The target was a DUF1488 domain-containing protein.

Target sequence: MKSIEFPAGTPRYCAADLTLTCTASVDGTYACYAVTAEALEEHFGARSWRQEDLLQAMETHRGTIEDMARSLFKLTDSHDIVLRSGHFRFGM

Starting antibody Fv, numbered sequentially along each chain: VH: QVQLVQSGAEVKKPGASVKVSCKAFGYILIEYNMHWVRQAPGQGLEWVGWIIPVTGKTNYAQKFQGRVTMTRDTSISTAYMELSRLRSDDTAVYYCAREMDTRSGSLIWGQGTMVTVSS VL: DIQMTQSPSSVSASVGDRVTIACRASESISDYLNWYQQRPGKAPQLLIYAASSLQSGVPSRFSGSGSGTDFTLTINSLQPEDFATYYCQQSRSLPVTFGGGTKLEIK

Modelled complex:
Amino acid sequence: MKSIEFPAGTPRYCAADLTLTCTASVDGTYACYAVTAEALEEHFGARSWRQEDLLQAMETHRGTIEDMARSLFKLTDSHDIVLRSGHFRFGM
Amino acid sequence: QVQLVQSGAEVKKPGASVKVSCKAFGYILIEYNMHWVRQAPGQGLEWVGWIIPVTGKTNYAQKFQGRVTMTRDTSISTAYMELSRLRSDDTAVYYCAREMDTRSGSLIWGQGTMVTVSS
Amino acid sequence: DIQMTQSPSSVSASVGDRVTIACRASESISDYLNWYQQRPGKAPQLLIYAASSLQSGVPSRFSGSGSGTDFTLTINSLQPEDFATYYCQQSRSLPVTFGGGTKLEIK
């Protein structure tokens, strides 16, 4: 099946989209996933939508977030995916 | 534009099954959760259940547990609801409804599919 | 299960009136409350999400308020096109539940 890797690195903040973006590799090819500020606040304890609060929430829960990103990458040919609040709603 | 297009009206006998489809346009199916809600004639809205397309996991309202199955086919961007052992009080319009990107999980609705169960 | 109680079940009002519709949850749902409008023969359409946030494209005469268990939808200057049934919906817990609906009739 697909080889999906998550290199270590600091997420990139995008103020225009209100997301954090992280690098991934799918079958050795560059990919990325974004996590919305709303999802980080609602499901991962971000204190606000300021970059520092979003980064802290992301780093504290990185494993859970990466697990969801892996699930999406397995089901799509897209190398650019977005993780949203619905992916984590009700503890999913 | 985001659009949910459902299969056409169905007429069924008691004891039969029905499978309603919901084709998604304008977004990637696995990025959003899908709900199914029904409305009997002259009545209010009743939640049937929910599927998480990325994982295939489902949750059904208790009264439908054992009779409803929700699935999806990501290759054709389509969600399905199958209701078995139909009875006359299953007569309703069945809606698929996609979650929006809001913390409150607000919904965008398909046009509805009328399912009529009569002898 | 969280029960949602809407009142009134129906209301008649004149164009230009202010109409208030109430929705009460059987336990706290914070602000995980959505309001929908359903015109006869049509699918529901979102008006308000997260208790008080106005959906894009919805006229500003609609507003929502409340948190916890008591919520209201207000139409400040009723228009002929507002003839419809209105539903509240909670998304705090599974199963998702709806209020019983409020039918708004224009005099």

All structures and mutation effects described here were inferred from a model's predictions, and none was measured.

Step 1 combined heavy E99->H in CDR-H3 with light L94->K in CDR-L3. The glutamate had formed a salt bridge with target R89, and the leucine had rested against target F90. Applied to the starting baseline, the pair was predicted to strongly disfavor binding and was dropped. The variant could not be placed reliably. Removing a charge partner and putting a charge beside an aromatic ring could each have contributed.

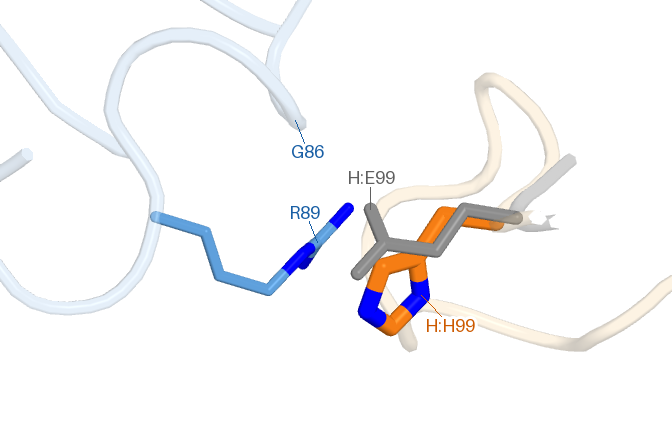
Heavy E99->H, overlaid on the earlier pose near target G86 and R89, with the old side chain gray, the new one orange and target residues blue. Here and below, any dashes link polar atoms that lie close in one sampled model; the text goes by what most predictions agree on, which may be fewer bonds.

Step 2 paired heavy I30->S in CDR-H1 with light L94->I, next to target F90. Heavy I30 had touched target L72, L75 and T76. Given both mutations, predicted binding fell sharply, and the baseline stood. No dependable pose emerged, but serine was plausibly too small and polar for that largely hydrophobic patch.

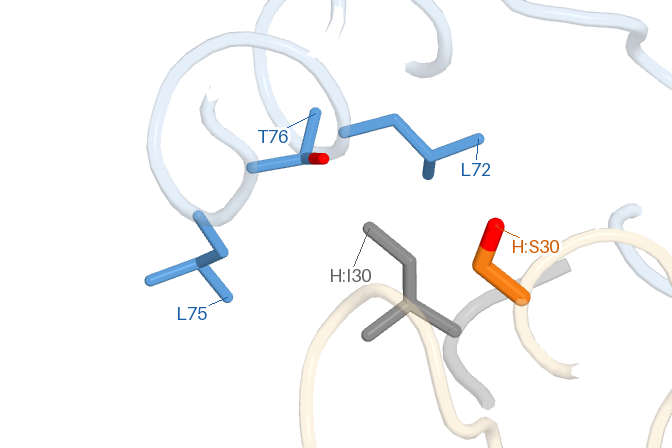
Heavy I30->S beside target L72, L75 and T76.

Step 3 made heavy I52->M in CDR-H2, where isoleucine had contacted target M92. With this mutation, the antibody was modelled to bind far more tightly, and it became the baseline. Methionine reached target H87 as well as M92, although a few contacts elsewhere lapsed. Its flexible, unbranched side chain probably fitted the space better.

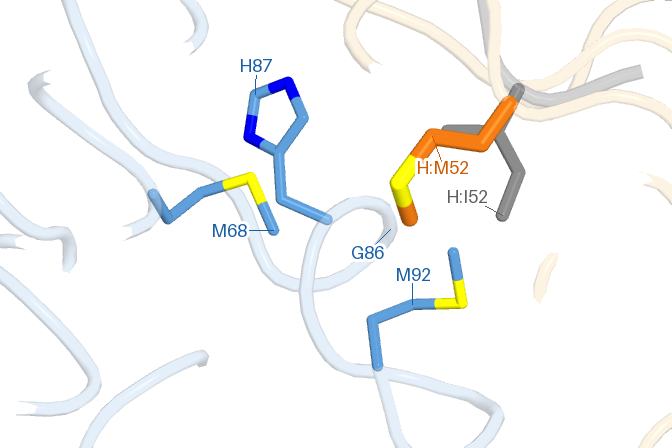
Heavy I52->M among target M68, G86, H87 and M92.

Step 4 considered heavy D101->S in CDR-H3. The aspartate had formed a salt bridge with target R84 while lying near the like charge of target E38. Relative to the baseline, computed affinity was greatly lowered, and the mutation was discarded. Serine only grazed both residues, suggesting that the salt bridge had outweighed any repulsion.

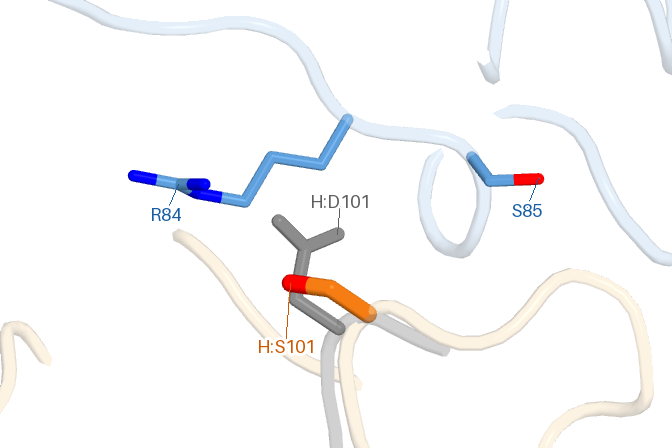
Heavy D101->S near target R84 and S85.

Step 5 tried light L94->I alone, at the contact with target F90. Checked in silico, it looked like a downgrade and was not kept. Isoleucine still lay against the ring, so the contacts did not explain the loss, though branching nearer the backbone may have altered the fit.

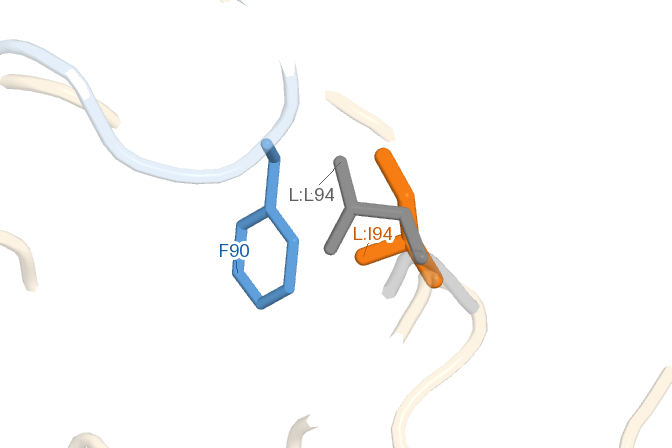
Light L94->I beside target F90.

Step 6 replaced the same leucine, the partner of target F90, through light L94->S. On the baseline, this strongly disfavored predicted binding and was set aside. Serine still met the ring and light V96 joined it, but heavy E31 lost its salt bridge to target R84. Together with step 5, this suggested that both leucine's shape and its hydrophobic bulk mattered.

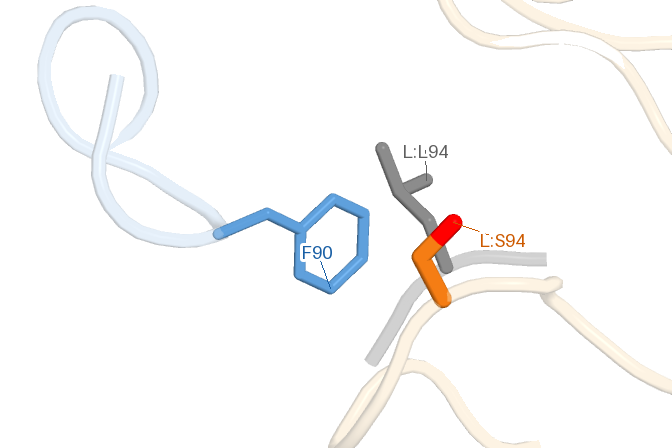
Light L94->S beside target F90.

Step 7 introduced heavy M52->Y where methionine had touched target H87 and M92. The resulting antibody was predicted to bind far more loosely, so methionine stayed. Tyrosine kept both contacts and added a hydrogen bond to the target H87 backbone, while heavy K57 lost its packing against target M92. The rigid ring may have crowded its neighbors.

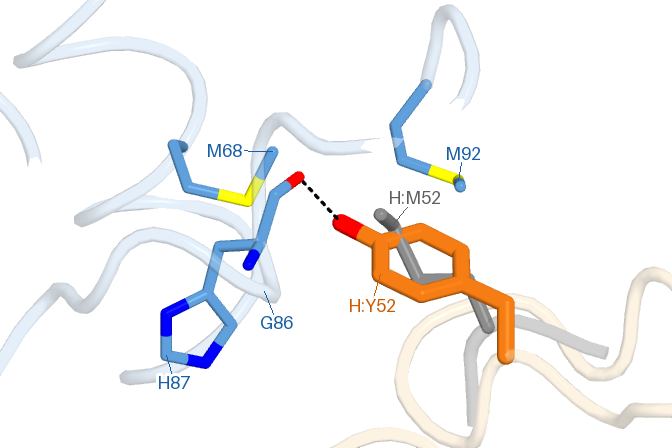
Heavy M52->Y among target M68, G86, H87 and M92.

Step 8 examined heavy N33->S in CDR-H1, where asparagine had hydrogen-bonded to the backbone of target G86. Modelled affinity was lower than that of the baseline, which was retained. Serine scarcely reached that glycine and was probably too short to preserve the bond.

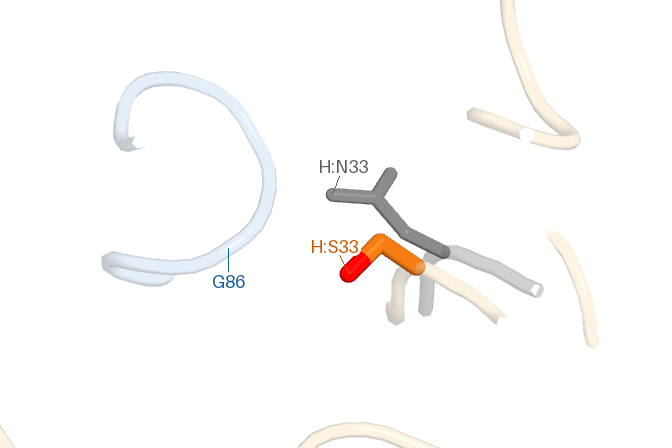
Heavy N33->S near target G86.

Step 9 made heavy E31->T in CDR-H1. The glutamate had formed a salt bridge with target R84 and a backbone hydrogen bond with target H87. In silico, this looked like a large downgrade and was dropped. The backbone bond survived but the salt bridge did not, pointing to the negative charge as the useful feature.

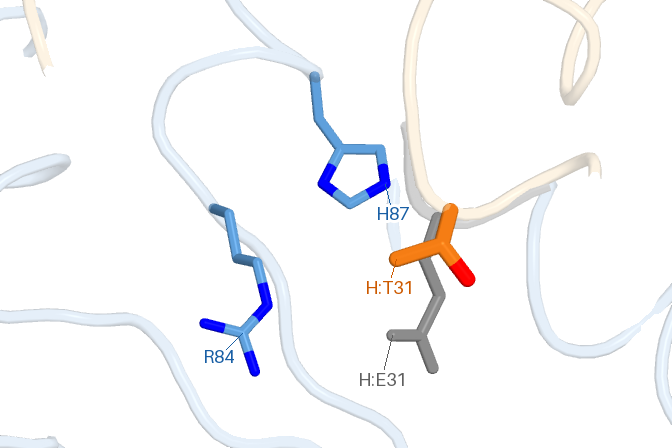
Heavy E31->T near target R84 and H87.

Step 10 changed the other acidic partner of target R84 through heavy D101->Q. Applied to the baseline, it was computed to disfavor binding, and aspartate remained. Glutamine lay against the arginine and hydrogen-bonded to it. This neutral contact seemed a partial substitute for the salt bridge, consistent with a smaller loss than serine had caused.

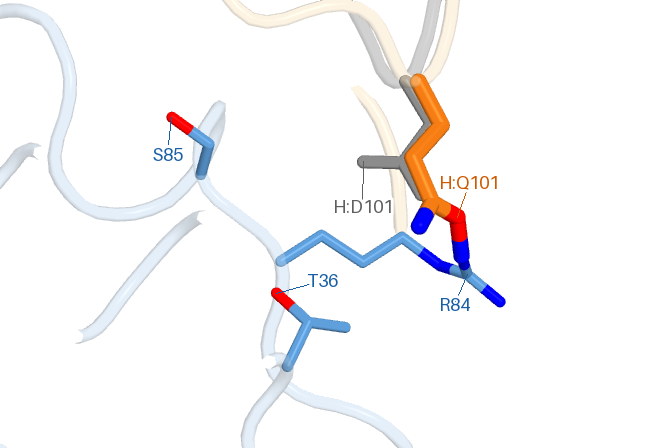
Heavy D101->Q near target T36, R84 and S85.

Step 11 joined heavy I30->V with light Q55->E in CDR-L2. The isoleucine had leaned on target L72 and L75, whereas the glutamine had no consistent target contact. Given the pair, predicted binding dropped, and neither was kept. Valine touched both leucines and the glutamate stayed unengaged, so the contacts offered no clear cause.

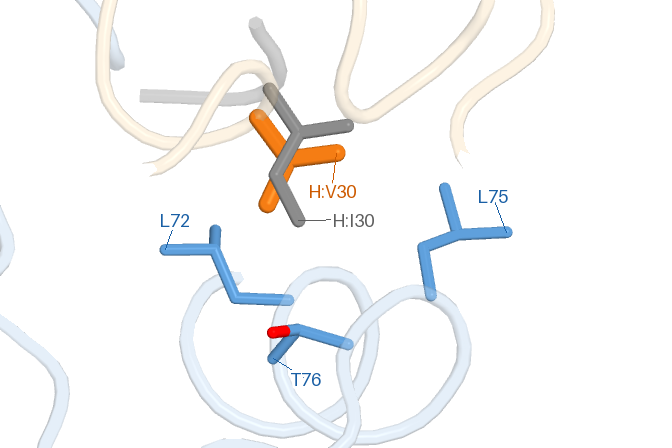
Heavy I30->V beside target L72, L75 and T76.

Step 12 made heavy S104->G in CDR-H3, where serine had no lasting contact with the target. Once glycine was in place, the antibody was predicted to bind more tightly, and this became the baseline. The glycine backbone hydrogen-bonded to target E42 and R89. Removing the side chain probably let the loop adopt a shape that brought its backbone within reach.

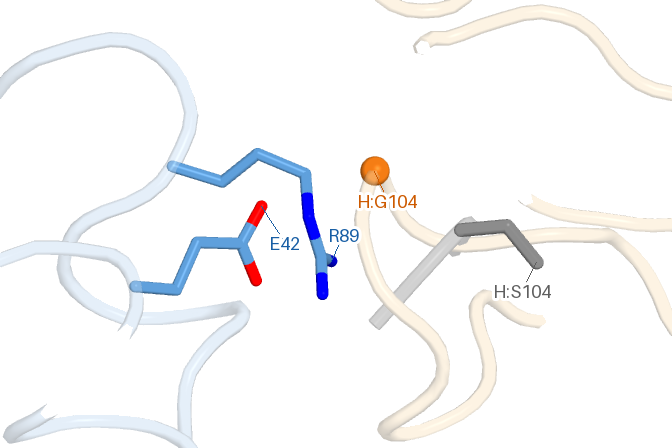
Heavy S104->G near target E42 and R89.

Step 13 considered light S91->G in CDR-L3, where serine had only brushed target F90. Computed affinity was neither appreciably raised nor lowered, so the baseline stood. Glycine was similarly peripheral, though light Y32 gained packing against target E42. The serine side chain apparently contributed little.

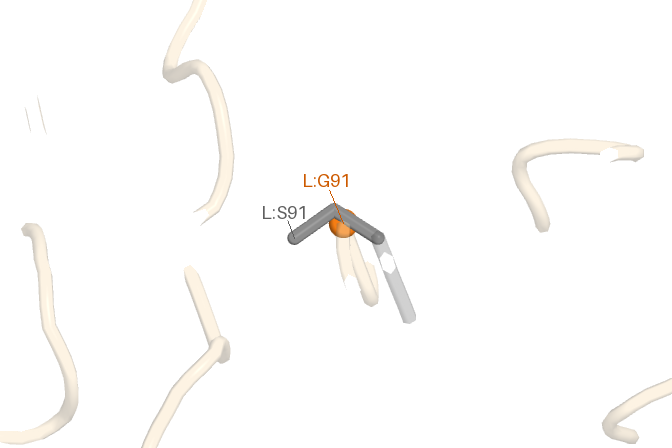
Light S91->G, with no target residue close enough to be drawn.

Step 14 combined heavy E31->D with light R92->L in CDR-L3. The glutamate had engaged target R84 and H87, and the arginine had skimmed target F90. Checked in silico, the pair looked like a wash and was not carried forward. Aspartate preserved the salt bridge and backbone bond, while leucine remained marginal. Charge seemed to matter more than length at heavy position 31.

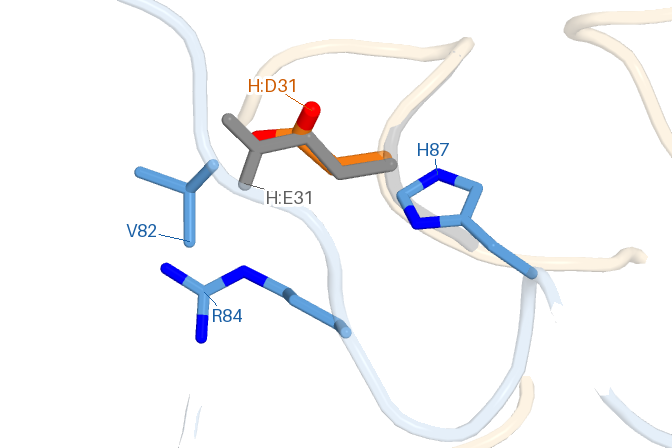
Heavy E31->D near target V82, R84 and H87.

Step 15 coupled the reversion heavy M52->I with heavy M100->K in CDR-H3. Heavy M52 had touched target H87, and heavy M100 had made a backbone hydrogen bond to target R89. Applied to the baseline, the pair strongly disfavored modelled binding and was discarded. Isoleucine contacted target M92 instead, and lysine found no steady partner. Step 3 suggested that the reversion was costly, though a positive charge near target R89 may also have hurt.

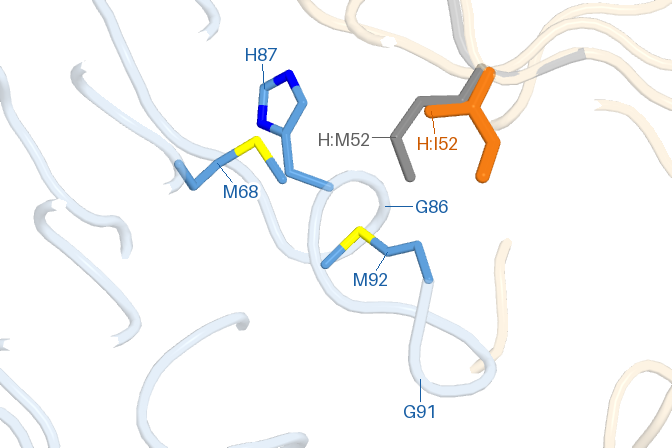
Heavy M52->I among target M68, G86, H87, G91 and M92.

Step 16 paired heavy H35->A in CDR-H1 with heavy E99->L. The histidine had grazed target F90, and the glutamate had formed a salt bridge with target R89. Given both, expected binding fell steeply, and the baseline was unchanged. The pose was too uncertain to read. As in step 1, losing the acid was a plausible cause, but neither step isolated it.

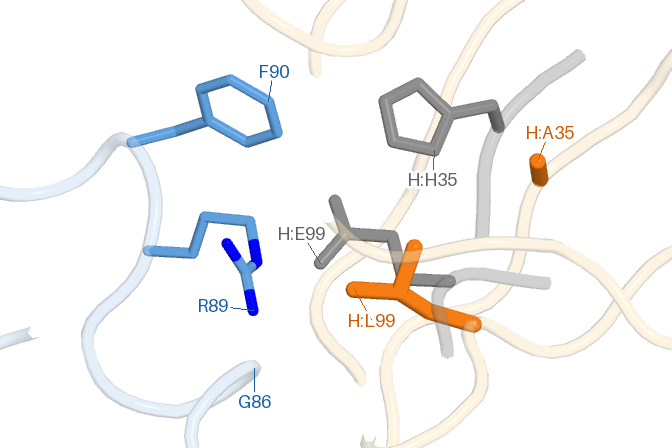
Heavy E99->L and heavy H35->A near target G86, R89 and F90.

Step 17 brought together heavy N33->Y and, in CDR-H2, heavy K57->V. The old residues had packed against target G86 and M92, respectively, and hydrogen-bonded to their backbones. The variant was predicted to bind far more loosely and was dropped. Tyrosine spread over target G86, H87 and F90 and bonded to the target G91 backbone, while valine still touched target M92. However, both original hydrogen bonds vanished, along with one from heavy T102 to target R89, and these losses may have outweighed the added packing.

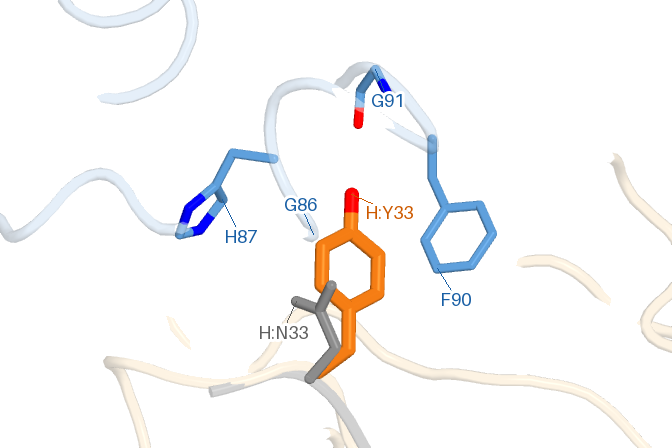
Heavy N33->Y near target G86, H87, F90 and G91, with the old binder overlaid on the new pose.

Step 18 considered heavy M100->Q with light S93->R in CDR-L3. The methionine had made a backbone hydrogen bond to target R89, and the serine had lain at the fringe of target F90. Relative to the baseline, predicted affinity was raised, and both mutations were kept. Neither new residue did more than brush the target. However, heavy D101 gained hydrogen bonds to target T36 and the target S85 backbone, and its close like-charge pairing with target E38 eased. The benefit may thus have been indirect, and could not be assigned to either mutation alone.

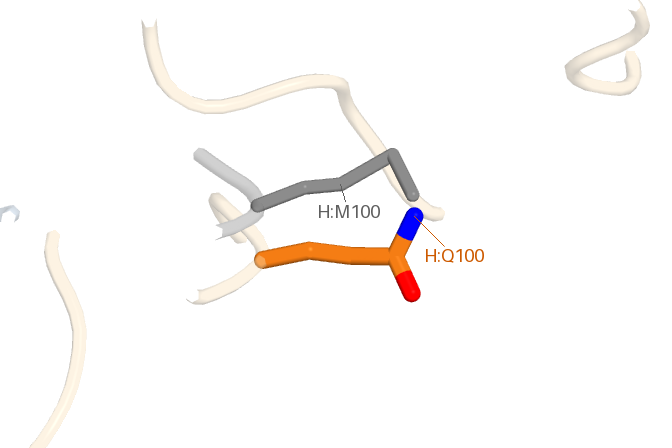
Heavy M100->Q, with no target residue close enough to be drawn.

The best design overall carried heavy I52->M, M100->Q and S104->G, together with light S93->R. It was predicted to bind far better than the start, with a confidently modelled interface.

Final sequence: VH: QVQLVQSGAEVKKPGASVKVSCKAFGYILIEYNMHWVRQAPGQGLEWVGWIMPVTGKTNYAQKFQGRVTMTRDTSISTAYMELSRLRSDDTAVYYCAREQDTRGGSLIWGQGTMVTVSS VL: DIQMTQSPSSVSASVGDRVTIACRASESISDYLNWYQQRPGKAPQLLIYAASSLQSGVPSRFSGSGSGTDFTLTINSLQPEDFATYYCQQSRRLPVTFGGGTKLEIK

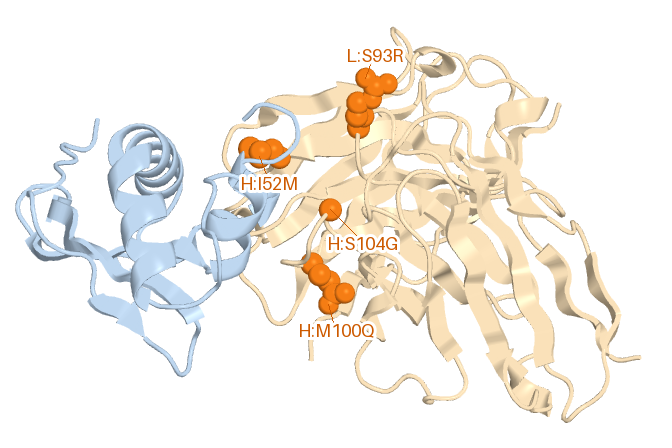
The final complex, with the target pale blue, the binder pale orange and the side chains that differ from the start shown as orange spheres.

Against this target, the predictions favored acidic side chains facing two arginines: heavy E31 and D101 at target R84, and probably heavy E99 at target R89. Either acid appeared to serve at heavy position 31, while every variant that removed one of these charges fared worse.

They also favored hydrophobic side chains of particular shapes. Methionine at heavy position 52 suited target H87 and M92 better than isoleucine or tyrosine, and leucine at light position 94 suited target F90 better than isoleucine or serine. Heavy I30 near target L72 seemed worth keeping, although it was only changed in pairs. Backbone hydrogen bonding appeared best served by heavy N33 at target G86 and by a flexible heavy G104 near target E42, with heavy Q100 and light R93 favored together at the margins. The predictions argued against neutralizing the acids, shrinking the main contact residues to serine, or introducing bulky rings near target G86 and H87, even where those rings added contacts.